# Designing a minibinder against an Oceanithermus antitoxin protein

The target was the antitoxin Xre/MbcA/ParS-like toxin-binding domain-containing protein from Oceanithermus, possibly just one domain of it.

Target sequence: MLTPVKELRSKRGRYDTRRIADYLGIPLKQVAEATRVSRQLLYQHPDAPKAQARAAAIERIIADLQTLYGSPEAVRAWMKTPAPVFGDQTAWEMIRLEPQGLEAVEAYVENLKEGNP

Starting binder: MSEEEEAALKMYQKIFVAIVDDDVDKAIEVYNENKDLAGDSEYGKILLKKLERLRKIDPEKSPKEYRELRQEIFNALQREIIKLNKKQ

Computed backbone of the complex, before any changes:
């Protein structure tokens, strides 16, 4: 199992959105877009309560993909590859930019776990 | 899972990353560097032939042909990586 987060939550036991940024190798701005909060809020409070629901969902997607692919590098690559199922957007663009993109990526990953194309 | 299968998994993970980066030469290099440890399977040989075909396609002159083959390679690698990783 390859988990790049050092099994850490914030001191308050919440998701620290810097874990997502570090894992994916992306700027915090993109995590702010993905969690629907301002970049300034996440810079000051990486575990902000307003980001928690979407941060948790994104970390579940990442954990599932790590189980499927076995390599953080492969997971990051998957997140960056445009796919026809996403209208030629990447999974990460779906999560960041589409109103129901997070749910679409969740559903797709659940199908991968079941061995469906 | 066997040592050959573990080496194959690691090889395919690296090839997968190279394909996402559009570095077909790197993908072929990774295959050739690892095929002896990975067992040089029939699947791997077919993959290499597809990679060599992809290298020959000019993405500026034949962008549709390039994208379609690249997507085919990506999908095949995804399936093989998931299959091998489940054996762990």
């Amino acid at each position: 199992m390859l988990t790049p987060v050092k099994e850490l939550r914030s001191k308050r036991g919440r998701y620290d959105t810097r874990r997502i940024a570090d894992y994916l190798g992306i700027p915090l701005k993109q995590v702010a877009e993905a969690t629907r909060v301002s970049r300034q809020l996440l810079y000051q409070h990486p575990d902000a309560p307003k980001a928690q629901a979407r941060a948790a969902a994104i970390e579940r997607i990442i954990a599932d993909l790590q189980t499927l692919y076995g390599s953080p590098e492969a997971v990051r690559a998957w997140m960056k590859t445009p796919a026809p199922v996403f209208g030629d957007q990447t999974a990460w663009e779906m999560i960041r930019l589409e109103p129901q993109g997070l749910e679409a990526v969740e559903a797709y990953v659940e199908n991968l776990k079941e061995g469906n194309p | 899972m066997s040592e050959e299968e573990e080496a194959a998994l690691k090889m395919y993970q690296k090839i997968f990353v190279a394909i996402v980066d559009d570095d077909v030469d790197k993908a072929i290099e990774v295959y050739n560097e690892n095929k002896d440890l990975a067992g040089d399977s029939e699947y791997g040989k077919i993959l290499l032939k597809k990679l060599e075909r992809l290298r020959k396609i000019d993405p500026e002159k034949s962008p549709k042909e390039y994208r379609e083959l690249r997507q085919e390679i990506f999908n095949a690698l995804q399936r093989e990586i998931i299959k091998l990783n489940k054996k762990q």

All structures and outcomes here were computed, and none was checked by experiment.

## F74W

Introducing F74W was predicted to lower binding to the target. F74, in the binder's fourth helix, had rested against target T81, and with tryptophan there the candidate had no reliable binding pose. The larger ring may have needed more room than the site offered.

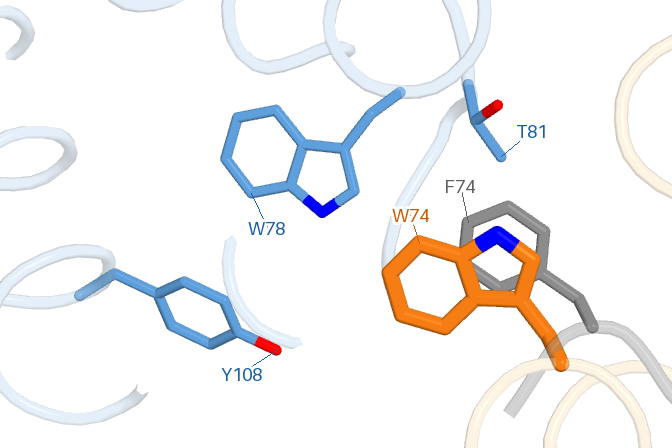
F74W near target W78, T81 and Y108, with the old side chain gray, the new one orange and target residues blue. Each close-up shows one of several predicted models, with close polar atoms joined by dashes; some don't hold up in repeat predictions, and the text doesn't count them.

## V17N

Introducing V17N into the binder lowered its predicted affinity. V17, in the first helix, had leaned on target E73, and the candidate could not be placed with confidence. Valine may have suited the nonpolar stem of that glutamate better than asparagine, which is polar and also a poor helix former.

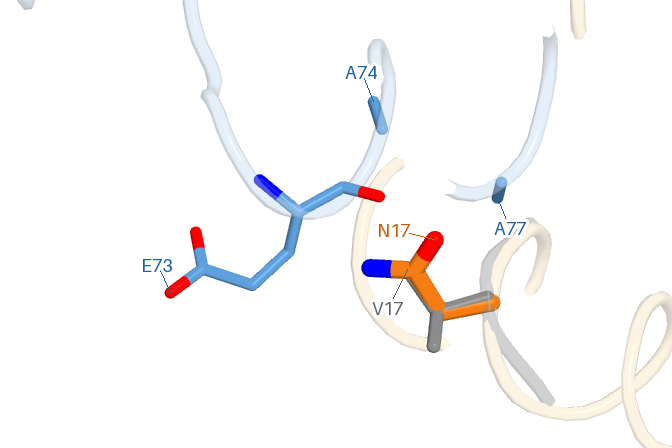
V17N, overlaid on the earlier design's pose, beside target E73, A74 and A77.

## L9M, Q71I and N85M

Once L9M, Q71I and N85M were introduced, the modelled interaction weakened. L9 had made no lasting target contact. In the fourth helix, Q71 had touched target P84, while N85 had hydrogen-bonded to the backbone of target T67 and L68. Methionine cannot replace those bonds, but the candidate's placement was uncertain and no substitution could be singled out.

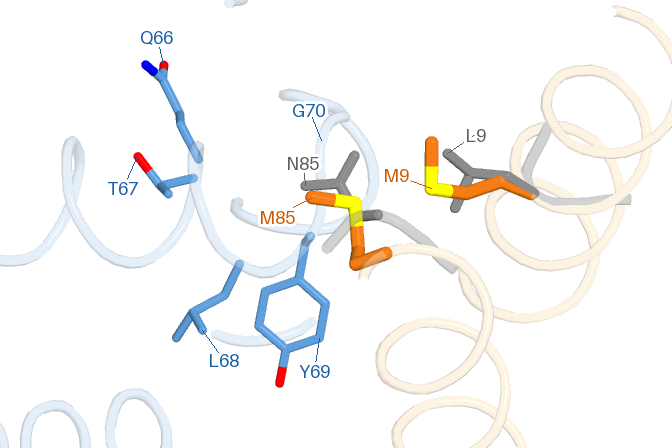
N85M and L9M, overlaid on the earlier design's pose, with target Q66 through G70.

## I82R

With I82R, the binder was expected to bind the target better. I82, in the fourth helix, had touched only target L68. Arginine kept that contact, also lay against target Y69 and hydrogen-bonded to it. A long aliphatic stem ending in a hydrogen-bond donor plausibly suited this leucine and tyrosine pair. The candidate became the best design so far.

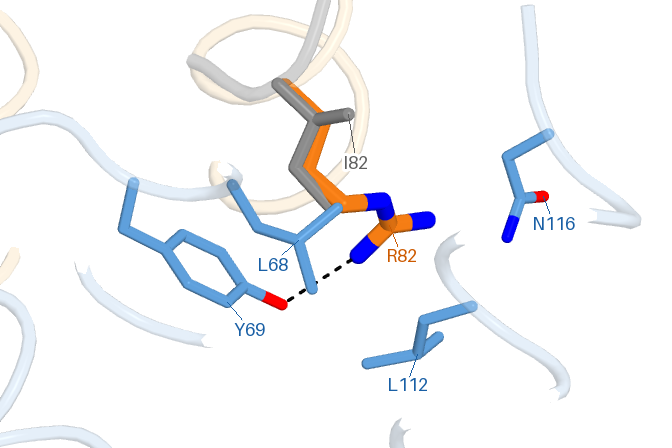
I82R with target L68, Y69, L112 and N116.

## S62E

Versus the best design so far, the S62E candidate was predicted to be about an equally good binder. Neither serine nor glutamate at this binder loop position made lasting contact with the target, so the added charge apparently mattered little. It was not kept.

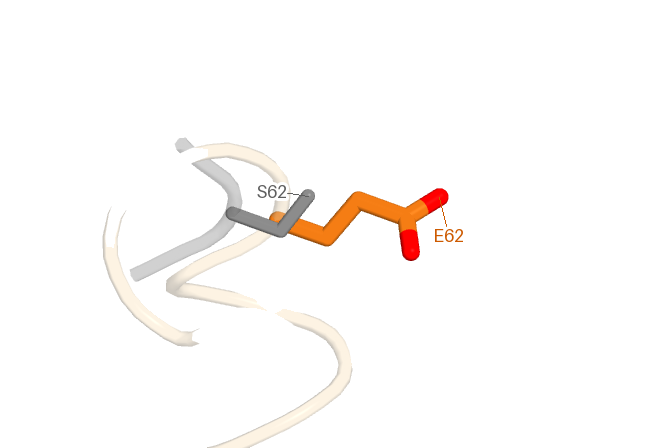
S62E, with no target residue close enough to draw.

## L51I, R67K and E68K

Introducing L51I, R67K and E68K was predicted to raise binding greatly. In the fourth helix, R67 had lacked a steady partner, whereas K67 formed a salt bridge with target D88. Binder V20 also gained contact with target K80. Binder positions 51, in the third helix, and 68 made no steady target contact before or after.

The new charge pair was an attractive explanation, and E68K may have made the neighbourhood more welcoming to an aspartate, but none of these substitutions was tested alone. All three were carried forward.

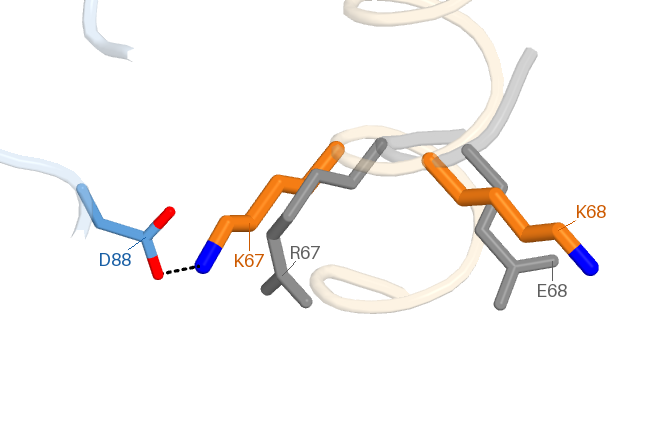
R67K and E68K with target D88.

## K67F, F74L and N85S

Introducing K67F, F74L and N85S into the binder sharply lowered its computed affinity, and no convincing complex emerged. Phenylalanine could not maintain K67's salt bridge to target D88, leucine reshaped the side chain facing target T81, and serine may have been too short to reach the target's T67 backbone. Any of these could have contributed.

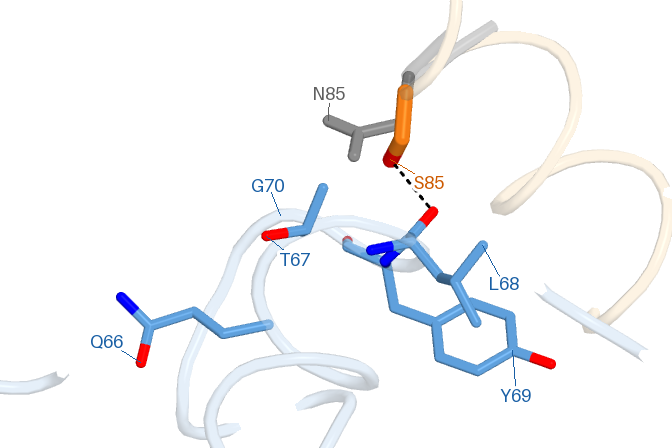
N85S beside target Q66 through G70.

## V17K, V20M and F74Q

Once V17K, V20M and F74Q were introduced, the predicted interaction weakened greatly. V17 had touched target E73, V20 had covered target A77 and K80, and F74 had met target T81. The candidate had no dependable pose, so nothing showed that K17 could pair with E73. Longer or more polar side chains may have fitted these close contacts poorly, though their effects could not be separated.

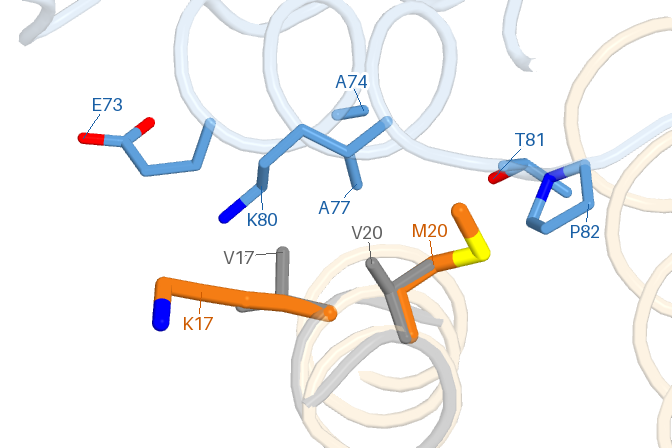
V20M and V17K, overlaid on the earlier design's pose, near target E73, A74, A77 and K80.

## I81L

With I81L, the binder was expected to bind worse. Leucine still lay against target Y69, as isoleucine had from the fourth helix. However, binder N85 lost its hydrogen bond to the target's T67 backbone while gaining contact with Y69, and binder V20 lost touch with target K80. Moving the side chain's branch point seemingly shifted how the binder sat.

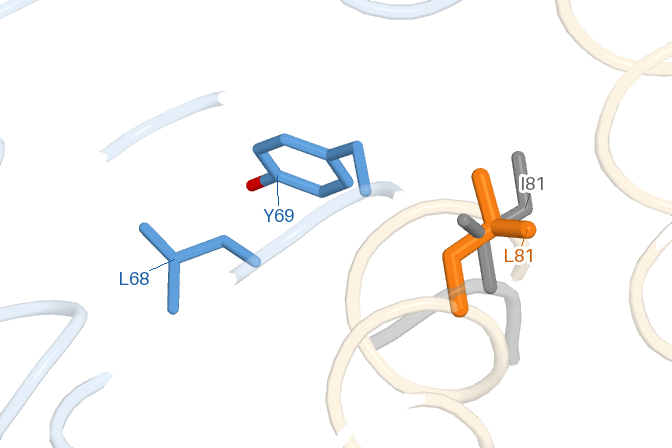
I81L with target L68 and Y69.

## R82E

Versus the best design so far, the R82E candidate was predicted to be a much weaker binder. R82 had covered target L68 and Y69 and hydrogen-bonded to the tyrosine, while glutamate left the binding mode unresolved. Its shorter reach, opposite charge and lack of a donor probably made it a poor replacement.

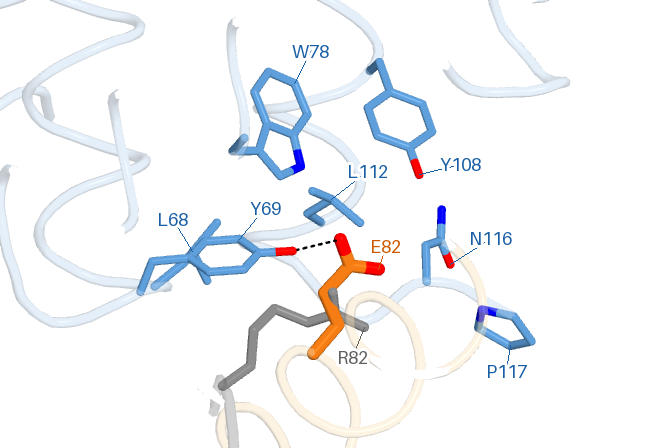
R82E with nearby target residues including L68, Y69, W78 and L112.

## F16L, D21Y and Q71H

Introducing F16L, D21Y and Q71H was predicted to lower binding substantially, and the candidate had no trustworthy pose. Binder F16 had nestled against target A74, A77 and W78, D21 had formed a salt bridge with target K80, and Q71 had touched target P84. Losing the aromatic ring or the negative charge could each have been costly, but neither was tested separately.

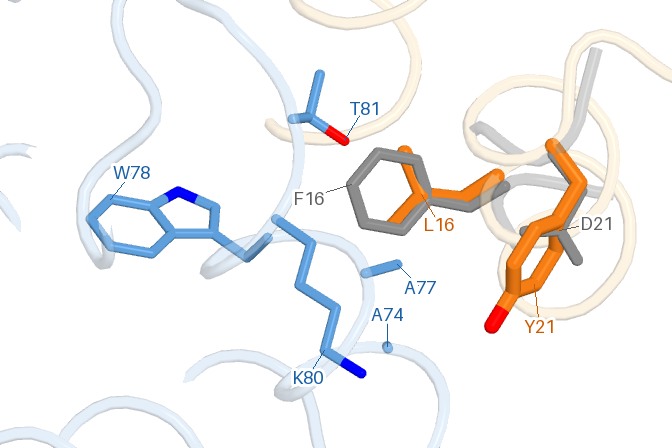
F16L and D21Y with target A74, A77, W78, K80 and T81.

## N85F

Introducing N85F into the binder greatly lowered its predicted affinity. N85 had touched target L68 and hydrogen-bonded to the T67 backbone, and with phenylalanine the complex became uncertain. Exposed backbone generally favors a polar partner, which suggested why a bulky nonpolar ring fared badly, and agreed with the earlier candidate containing N85M.

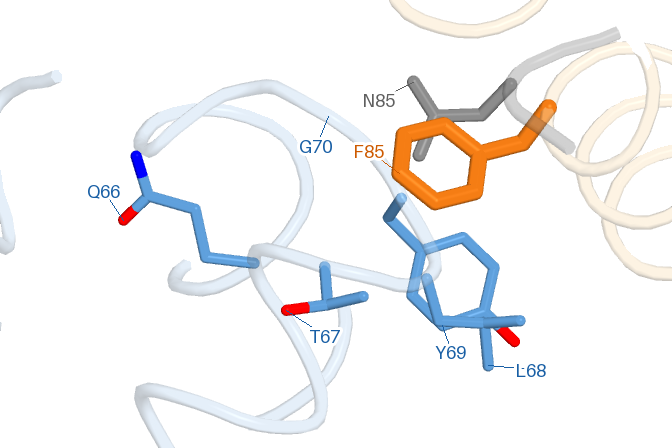
N85F beside target Q66 through G70.

## I81Y

Once I81Y was introduced, the modelled interaction weakened severely. Isoleucine had sat against target Y69, but tyrosine yielded no credible arrangement of the two chains. Together with I81L, this suggested that the site depended on isoleucine's particular shape.

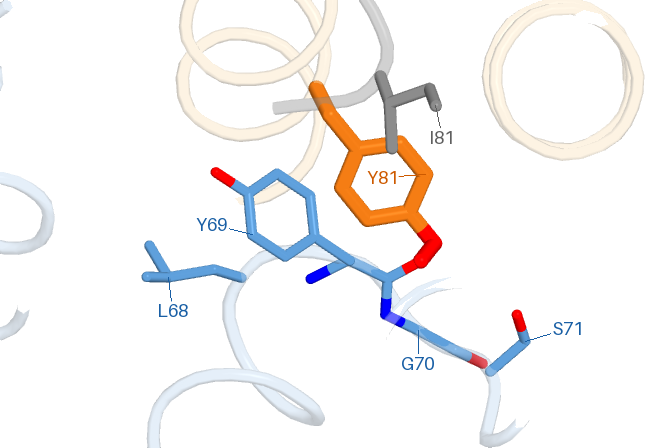
I81Y with target L68, Y69, G70 and S71.

## F74V

With F74V, the binder was expected to bind better. Valine only grazed target T81, where phenylalanine had made fuller contact, and binder Q78 lost its hydrogen bonds to target Y69 and W78 while still resting against both. These contacts did not explain the gain. Relief of crowding was one possibility, consistent with F74W, although leucine and glutamine had been tried only in combinations that lost ground. The candidate became the best design so far.

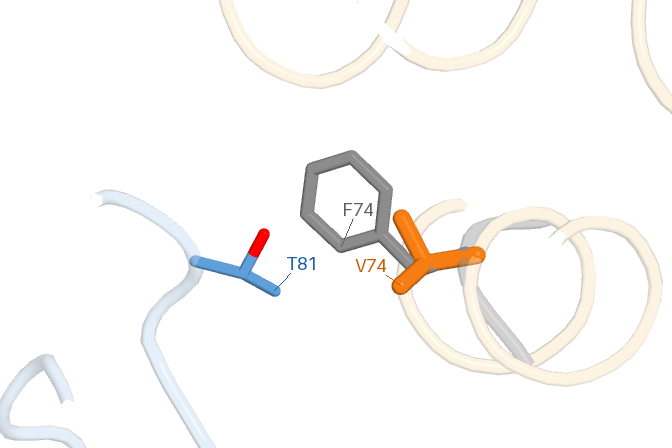
F74V with target T81.

## F16Y, Q78V and I81R

Versus the best design so far, the candidate with F16Y, Q78V and I81R was predicted to be a far weaker binder, with no well-defined pose. The substitutions added a hydroxyl facing target A74, A77 and W78, shortened the side chain spanning target Y69 and W78, and put a charge where isoleucine had met Y69. Position 81 had already proved sensitive, but the blame could not be divided.

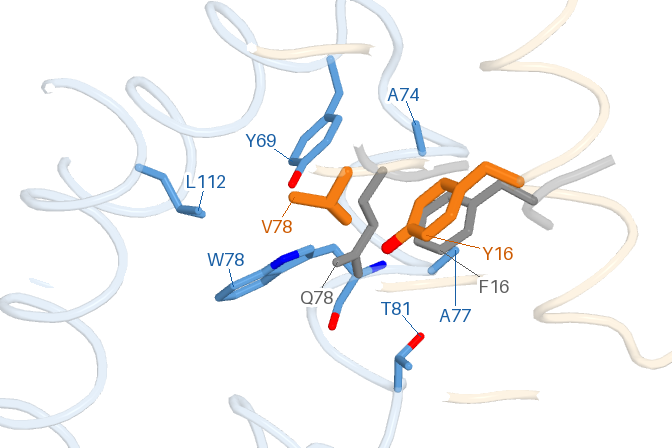
F16Y and Q78V with target Y69, A74, A77, W78, T81 and L112.

## Q13L

Introducing Q13L was predicted to lower binding markedly. Q13, in the first helix, had hydrogen-bonded to the target's Y69 backbone and touched A74. Leucine only brushed target Y69, S71 and A74. Binder N85 also rearranged, trading its packing against target L68 for a hydrogen bond to that residue's backbone and contact with Y69. Those gains apparently did not make up for losing glutamine's anchor.

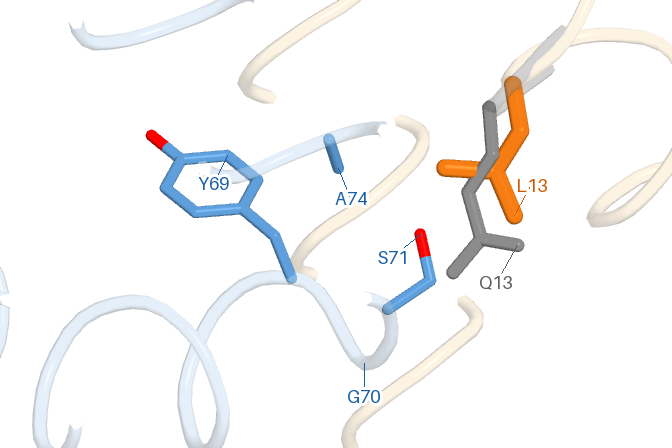
Q13L with target Y69, G70, S71 and A74.

## The resulting design

The best design overall carried L51I, R67K, E68K, F74V and I82R. It had a confidently modelled interface and was predicted to bind far better than the starting binder.

Final sequence: MSEEEEAALKMYQKIFVAIVDDDVDKAIEVYNENKDLAGDSEYGKILLKKIERLRKIDPEKSPKEYKKLRQEIVNALQREIRKLNKKQ

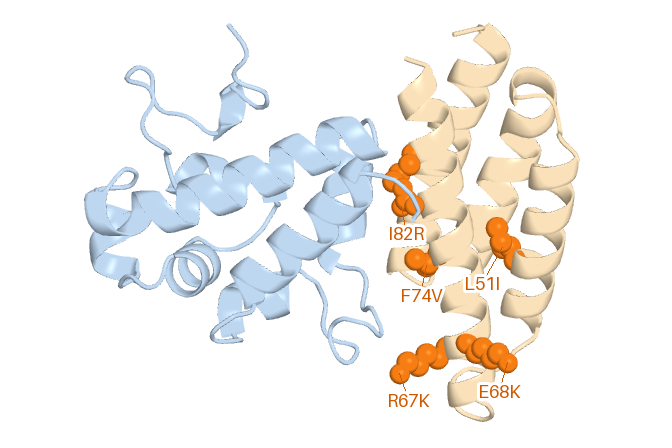
The final complex, with the target pale blue, the binder pale orange and side chains that differ from the start as orange spheres.

## What this target wants from a binder

The predictions favored a binder whose first and fourth helices gathered around target Y69 and W78. Binder I81 and R82 met Y69, with isoleucine preferred over leucine or tyrosine, and arginine over isoleucine or glutamate. Polar amides at binder Q13 and N85 satisfied the target backbone at Y69 and T67. Small nonpolar side chains did well at binder 17, facing target E73, and binder 74, near target T81.

The favored design also placed F16 and V20 on the target helix around A77, Q78 across target Y69 and W78, and Q71 against target P84. Binder K67 paired with target D88, and binder D21 with target K80. These positions were changed only in combinations, so their individual requirements remained less certain.

The predictions argued against nonpolar replacements at binder 13 and 85, large rings at 74 and 81, asparagine at 17 and a negative charge at 82.